User: The target is a DUF3283 family protein from Vibrio ostreicida, and the binder is a nanobody.

Target sequence: MSINLSRLAANEKNKIELDKRASFLVWKLREAKTGPDEIEQQAAKINDDGERTLFLESVAKYKRVMGVA

Starting nanobody: QVQLQESGGGLVQTGGSLRLSCKASGRTSSLDVMAWSRQAPGKQREFVASINLNGDFTYYSGSVKGRFTVSRDNAKETVYLQMNDLKPEDSAVYYCAAVESSSSGRSDDNADYWGRGTQVTVSS

Structure prediction before any mutation:
């Protein structure tokens, strides 16, 4: 059985990038550098349903971490 | 279950430094983010710093920017908060917090696990 290692590495990179993008967005919200509309705007630019869900889950996670409503 | 234990607090003069540690034990492999918060008497608990355990990216509140640094060891069992140029306004109980990767978005708590806190007192 062969495993596509370059596809696995790209998938993990995408998850980390989505998590980092979400964390930065929430940090901006906490620091009053952007408004809540940016969450929906960024989510709308993510075409893959699975990736968009991961992004939004990460946003919710970082709202808890940083104490953002 | 995960247990968090802070250490390293104490009394220090204005301009001094302290390094806090937070050791995580138990089922730590599910942890995604670790964070520091603090609470001064009569004030609400406030976010200080966080570190993502998978990508090592960090964030700081504006009140500690440039003075505090969050980091972790290779095993991801211990997170540190290096506090430099301390001011009386930094006096508080400092809490370690952790969030699991699969945690629900409940609104009743800011983190899945909390330590008991360590006191930091900065004298003028």
């Amino acid at each position: 059985m062969s495993i596509n290692l370059s596809r696995l590495a790209a998938n993990e990179k995408n998850k980390i990038e989505l998590d980092k993008r979400a964390s930065f967005l929430v940090w901006k919200l906490r620091e009053a550098k952007t408004g809540p509309d940016e969450i929906e705007q960024q989510a709308a630019k993510i075409n893959d349903d699975g990736e968009r869900t991961l992004f939004l889950e990460s946003v919710a996670k970082y709202k808890r971490v940083m104490g953002v409503a | 279950q995960v247990q968090l234990q802070e250490s390293g607090g104490g009394l220090v003069q204005t301009g001094g430094s302290l390094r806090l540690s937070c050791k995580a034990s138990g089922r730590t492999s599910s942890l995604d983010v670790m964070a520091w918060s603090r609470q001064a008497p009569g004030k609400q608990r406030e976010f200080v710093a966080s570190i993502n355990l998978n990508g090592d990216f960090t964030y700081y509140s504006g009140s500690v920017k440039g003075r505090f640094t969050v980091s972790r060891d290779n095993a991801k069992e211990t997170v540190y908060l290096q506090m430099n140029d301390l001011k009386p306004e930094d006096s508080a109980v400092y809490y370690c917090a952790a969030v699991e990767s699969s945690s629900s978005g409940r609104s009743d708590d800011n983190a899945d696990y909390w330590g008991r806190g360590t006191q930091v007192t900065v004298s003028s």

What is the site like?

Expert: It is a helical surface where the target's hydrophobic Phe24, Trp27, Val65 and Met66 lie alongside polar Ser23 and Tyr62 and charged Asp19, Lys20, Arg30, Lys61 and Arg64. All structures and outcomes here are computed rather than measured. Numbering runs sequentially along each chain and follows no antibody scheme.

User: The binder's Asp32, in CDR1, forms a salt bridge with target Lys61 but sits near the like charge of target Asp19. Is Asp32→Val expected to increase affinity?

Expert: No; a large decrease is expected. The candidate has no reliable modelled pose. Valine removes both the repulsion and the salt bridge, which suggests that the bridge matters more.

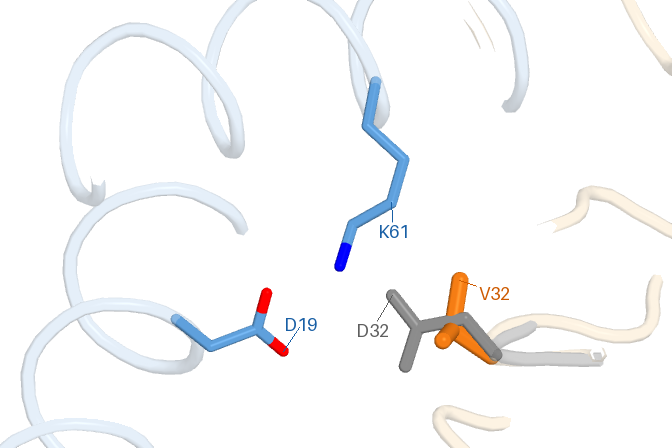
Asp32→Val, with the old side chain gray, the new one orange, and target Asp19 and Lys61 blue. The close-ups each come from a single predicted structure, whose polar contacts are dashed; a bond that most other predictions lack is treated as absent in the text.

User: The binder's Asp109, in CDR3, only grazes target Arg64. How does Asp109→Arg rate for binding?

Expert: Neutral, most likely. In the prediction, arginine rests against target Ala69. Binder Glu46 gains a salt bridge with target Arg30 and binder Asn110 a backbone hydrogen bond to target Arg64, while binder Val99 loses its packing against target Lys61. These shifts may offset one another.

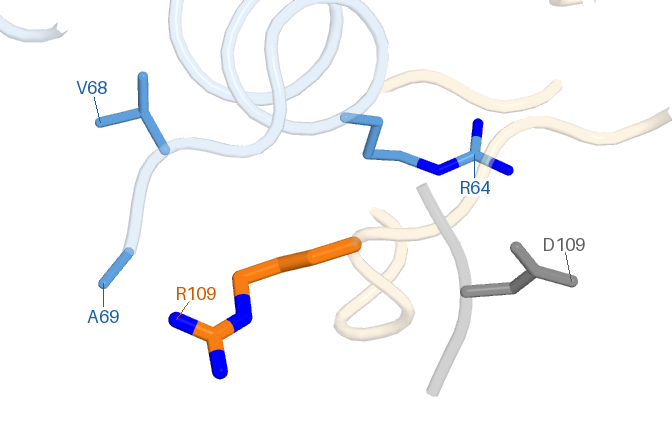
Asp109→Arg, with target Arg64, Val68 and Ala69.

User: Next door, binder Asn110 lightly contacts target Arg64, Val65 and Gly67. Can Asn110→Leu be regarded as beneficial for engaging the target?

Expert: No, it is predicted to be very detrimental, and no trustworthy pose emerges. Such faint contacts do not explain the loss; perhaps asparagine helps shape the loop.

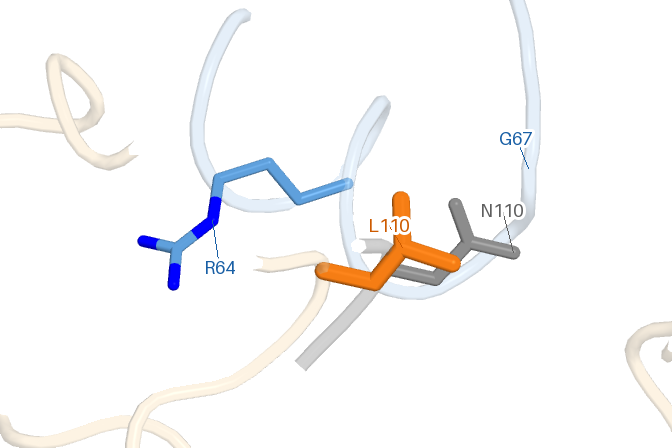
Asn110→Leu, with target Arg64 and Gly67.

User: The binder's Ser103, in CDR3, hydrogen-bonds to target Arg64. Suppose Ser103→Leu were present. Would the nanobody become a poorer binder?

Expert: No, it is predicted to be about as good as before. Leucine finds no lasting contact with the target, so the serine's hydrogen bond appears dispensable.

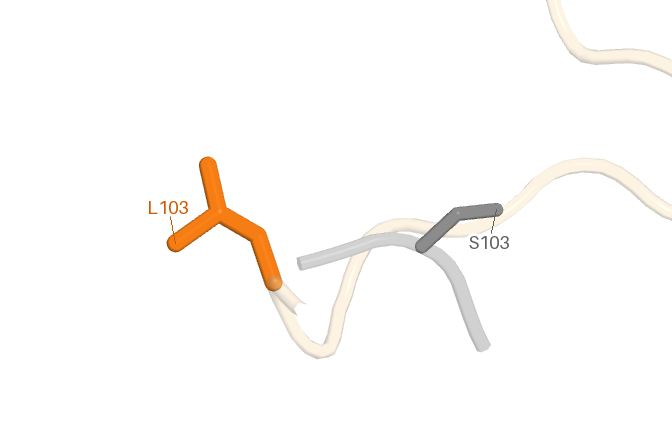
Ser103→Leu, with no target residue near enough to be drawn.

User: Also in CDR3, binder Val99 lies against target Lys61. Is Val99→Asn expected to raise affinity?

Expert: No; a steep drop is expected, with the binder's placement left uncertain. Valine probably covers the hydrocarbon stretch of the lysine, a job that suits a polar amide poorly. The starting design remains the incumbent, meaning the best so far.

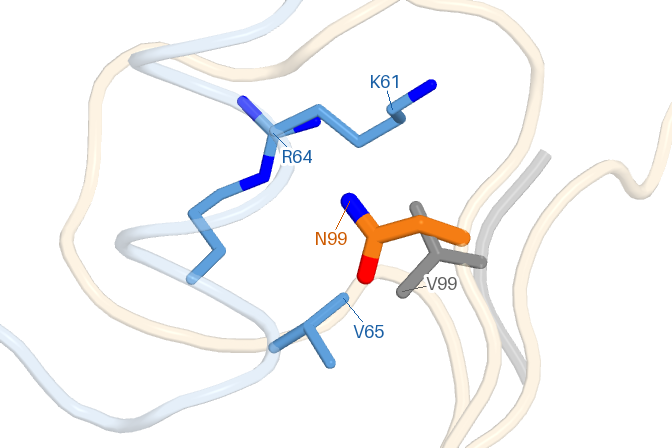
Val99→Asn, with target Lys61, Arg64 and Val65.

User: The binder's Tyr59, in CDR2, nestles against target Ser23, Phe24, Trp27 and Met66, hydrogen-bonding to Ser23 and the Phe24 backbone. Rate Tyr59→Trp as a modification to binding.

Expert: Beneficial, by prediction, and this candidate becomes the incumbent. Tryptophan keeps those packing partners and the Ser23 bond, though not the bond to Phe24. Elsewhere, binder Ser61 gains a hydrogen bond to target Arg30, and binder Phe57 stops packing against target Ser23. The larger ring plausibly fills this mostly hydrophobic patch better while still donating a hydrogen bond.

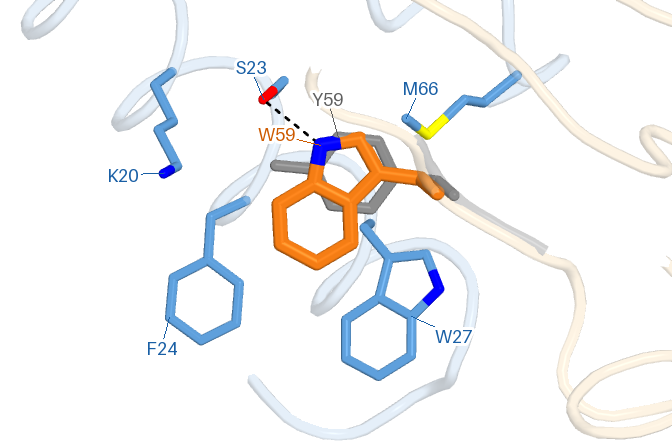
Tyr59→Trp, with target Ser23, Phe24, Trp27 and Met66.

User: In the same loop, binder Phe57 leans on target Asp19 and Lys20. Can Phe57→Tyr be regarded as beneficial?

Expert: Yes, it is predicted to be beneficial, and it joins Trp59 in the incumbent. Tyrosine retains the packing and adds hydrogen bonds to target Asp19 and the Lys20 backbone. Its hydroxyl probably accounts for the gain by giving those polar groups a partner. Meanwhile, binder Arg106 comes near the like charge of target Arg64, and binder Asp109 loses a backbone hydrogen bond to that residue.

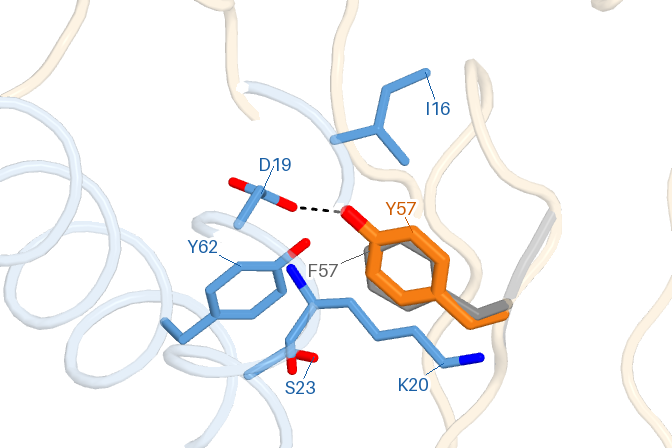
Phe57→Tyr, with target Ile16, Asp19, Lys20, Ser23 and Tyr62.

User: Back in CDR3, binder Asp108 just brushes target Arg64. Suppose Asp108→Leu were added to the incumbent. Would it become a poorer binder?

Expert: Yes, a far poorer one is predicted, with no dependable pose. The slight contact does not account for that. Aspartate may support the loop or help balance the positive charge nearby.

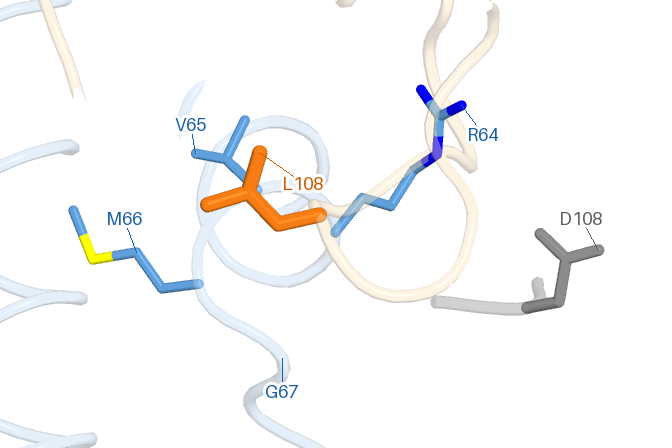
Asp108→Leu, with target Arg64, Val65, Met66 and Gly67.

User: The binder's Ser50, in CDR2, makes marginal contact with target Val65 and Met66. Is Ser50→Glu expected to increase affinity?

Expert: No; a large decrease is expected, and the complex cannot be modelled with confidence. A longer, charged side chain probably fits badly beside these hydrophobic residues, where it could crowd the interface and be stripped of water.

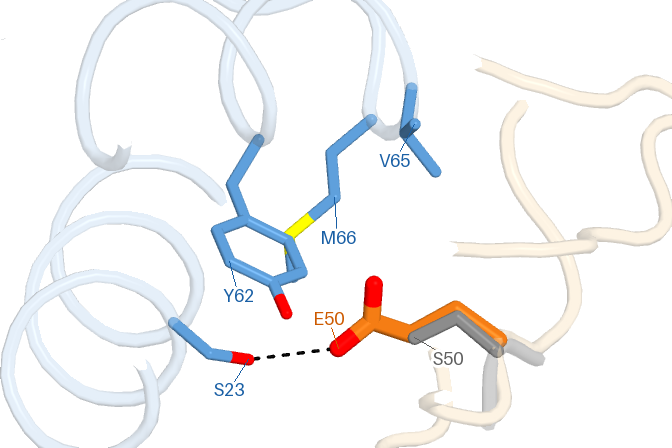
Ser50→Glu, with target Ser23, Tyr62, Val65 and Met66.

User: The incumbent's Tyr57 both packs against and hydrogen-bonds to target Asp19 and Lys20. How would you rate Tyr57→Val?

Expert: Very harmful, the prediction says. Valine keeps only the packing against Lys20. Binder Asn52 also loses its hydrogen bonds to target Asp19 and Tyr62, as does binder Ser61 its bond to target Arg30. The short side chain seems unable to span the gap that tyrosine fills, which may unsettle the surrounding contacts.

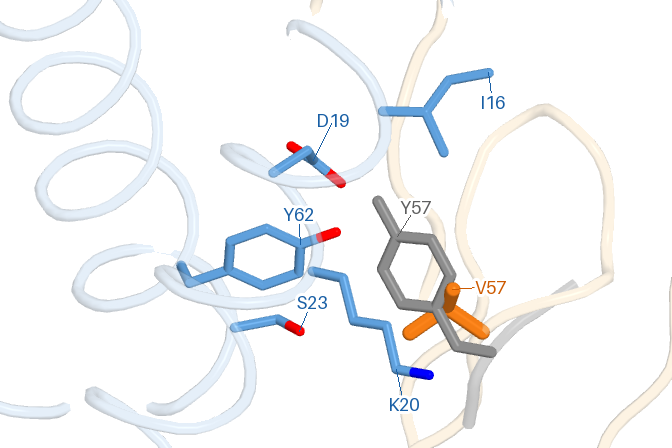
Tyr57→Val, with target Ile16, Asp19, Lys20, Ser23 and Tyr62.

User: In the incumbent's CDR2, Asn52 hydrogen-bonds to target Asp19 and Tyr62. Can Asn52→Phe be considered helpful for engaging the target?

Expert: No, it is computed to be strongly detrimental. Phenylalanine presses against Asp19 but makes neither bond. Binder Asp32 loses packing against target Lys61, binder Ser61 loses its bond to target Arg30, and binder Arg106 moves away from target Arg64. The likely cost is covering a charged group while taking away its polar partner.

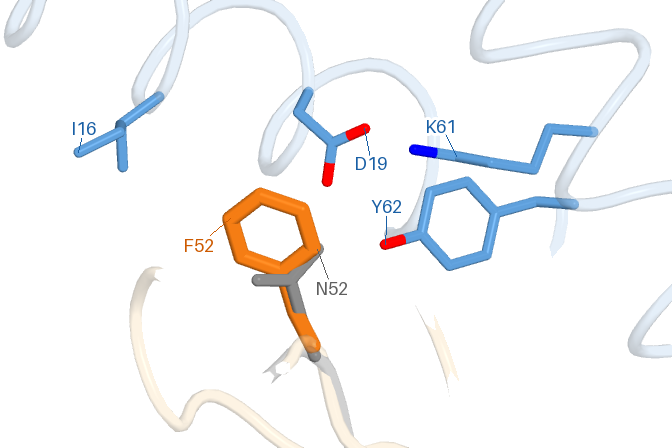
Asn52→Phe, with target Ile16, Asp19, Lys61 and Tyr62.

User: Suppose the same asparagine, bonded to target Asp19 and Tyr62, underwent Asn52→Thr instead. Would the binder be poorer?

Expert: Yes, it is expected to be much poorer. Threonine scarcely reaches Tyr62. Binder Tyr57 loses packing against target Asp19, binder Ser61 and Arg106 again part from target Arg30 and Arg64 respectively, and binder Asn110 gains packing against Arg64. Since a bulky ring and a small polar group both fare badly, the position probably needs the particular reach and hydrogen bonding of asparagine's amide.

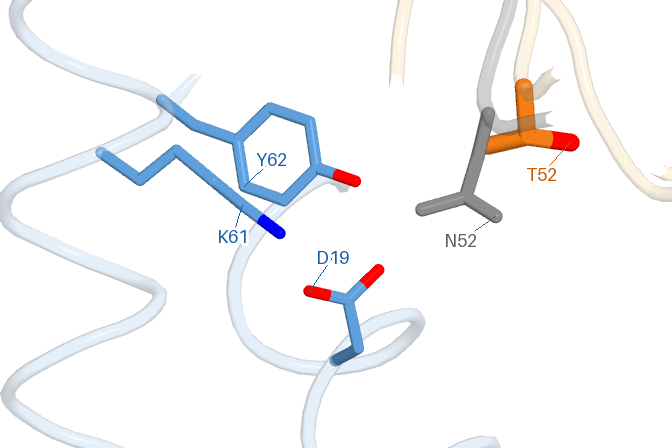
Asn52→Thr, with target Asp19, Lys61 and Tyr62.

User: The incumbent's Asp109 has only a glancing contact with target Arg64. Is Asp109→Glu expected to increase affinity?

Expert: No; essentially no change is expected. Glutamate skims target Arg64, Val68 and Ala69. It keeps the charge, and its extra length apparently finds no firm partner.

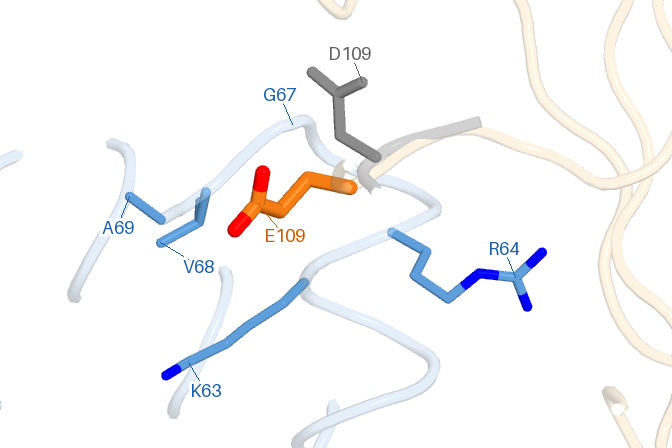
Asp109→Glu, with target Arg64, Val68 and Ala69.

User: In the incumbent's CDR3, Ser104 only just reaches target Glu57. Rate Ser104→Pro as a substitution.

Expert: Most likely neutral for predicted binding. Proline makes no stable contact with the target. This part of the loop seems to contribute little and to tolerate a stiffer backbone.

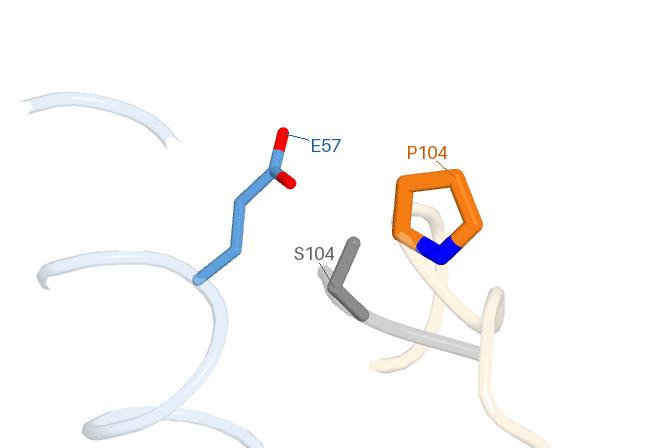
Ser104→Pro, with target Glu57.

User: Returning to binder Asp109 and its faint contact with target Arg64, can Asp109→Asn be regarded as beneficial?

Expert: No, it is predicted to be inconsequential, although asparagine hydrogen-bonds to the backbone of target Val68. Negative, neutral and positive side chains all fare similarly here, which suggests a peripheral position where water competes for any bond. The incumbent keeps aspartate.

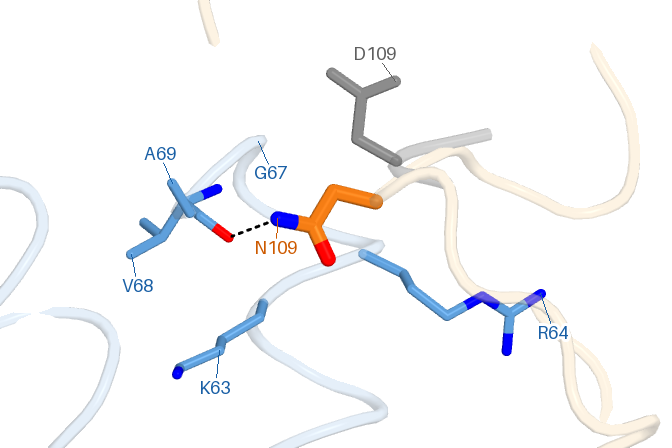
Asp109→Asn, with target Arg64, Val68 and Ala69.

User: The incumbent's Trp59 sits against target Ser23, Phe24, Trp27 and Met66 and hydrogen-bonds to Ser23. With Trp59→Asn, would it become a poorer binder?

Expert: Yes, a much poorer one is predicted, and no convincing pose is found. Asparagine can form hydrogen bonds, but it lacks the broad ring of tyrosine or tryptophan, which this patch appears to require.

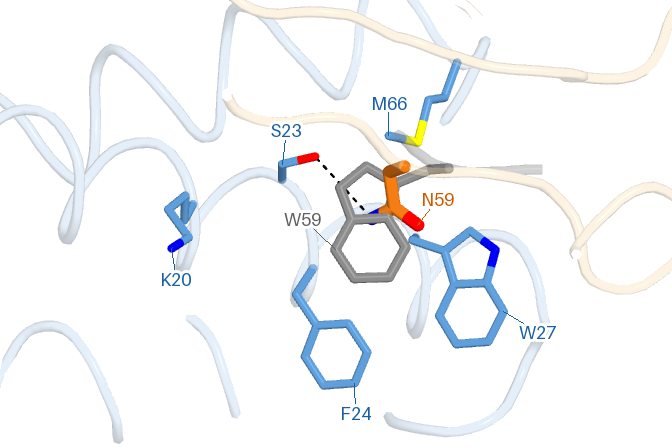
Trp59→Asn, with target Ser23, Phe24, Trp27 and Met66.

User: Which design is best overall?

Expert: It is the incumbent carrying Phe57→Tyr/Tyr59→Trp. It has a confidently modelled interface and is predicted to bind far better than the starting nanobody.

Final sequence: QVQLQESGGGLVQTGGSLRLSCKASGRTSSLDVMAWSRQAPGKQREFVASINLNGDYTWYSGSVKGRFTVSRDNAKETVYLQMNDLKPEDSAVYYCAAVESSSSGRSDDNADYWGRGTQVTVSS

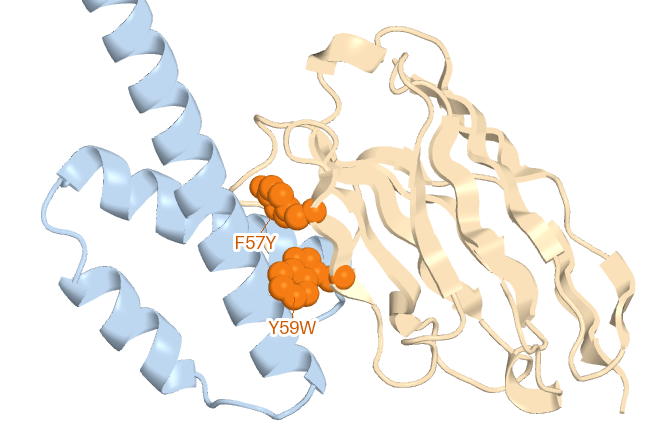
The whole final complex, with the target pale blue, the binder pale orange and the Phe57→Tyr/Tyr59→Trp side chains as orange spheres.

User: What does this target want from a binder?

Expert: The predictions favor a CDR2 that combines aromatic packing with well-placed hydrogen bonds. That means tryptophan at binder position 59 against target Ser23, Phe24, Trp27 and Met66, tyrosine at 57 against target Asp19 and Lys20, and asparagine at 52 linking target Asp19 and Tyr62.

They also favor keeping the binder's acidic Asp32 and nonpolar Val99 beside target Lys61. Binder Val33 and Phe47 cover target Val65, and binder Asp112 forms a salt bridge with target Arg64, though no candidate tests those positions.

Binder positions 103, 104 and 109 accept the substitutions tried without predicted benefit. The changes to avoid are removing the rings at 57 and 59, replacing the amide at 52, putting a long charged side chain at 50, and placing leucine at 108 or 110. Binder Ser50, Asp108 and Asn110 hardly meet the target, so light contact alone does not make a residue safe to change.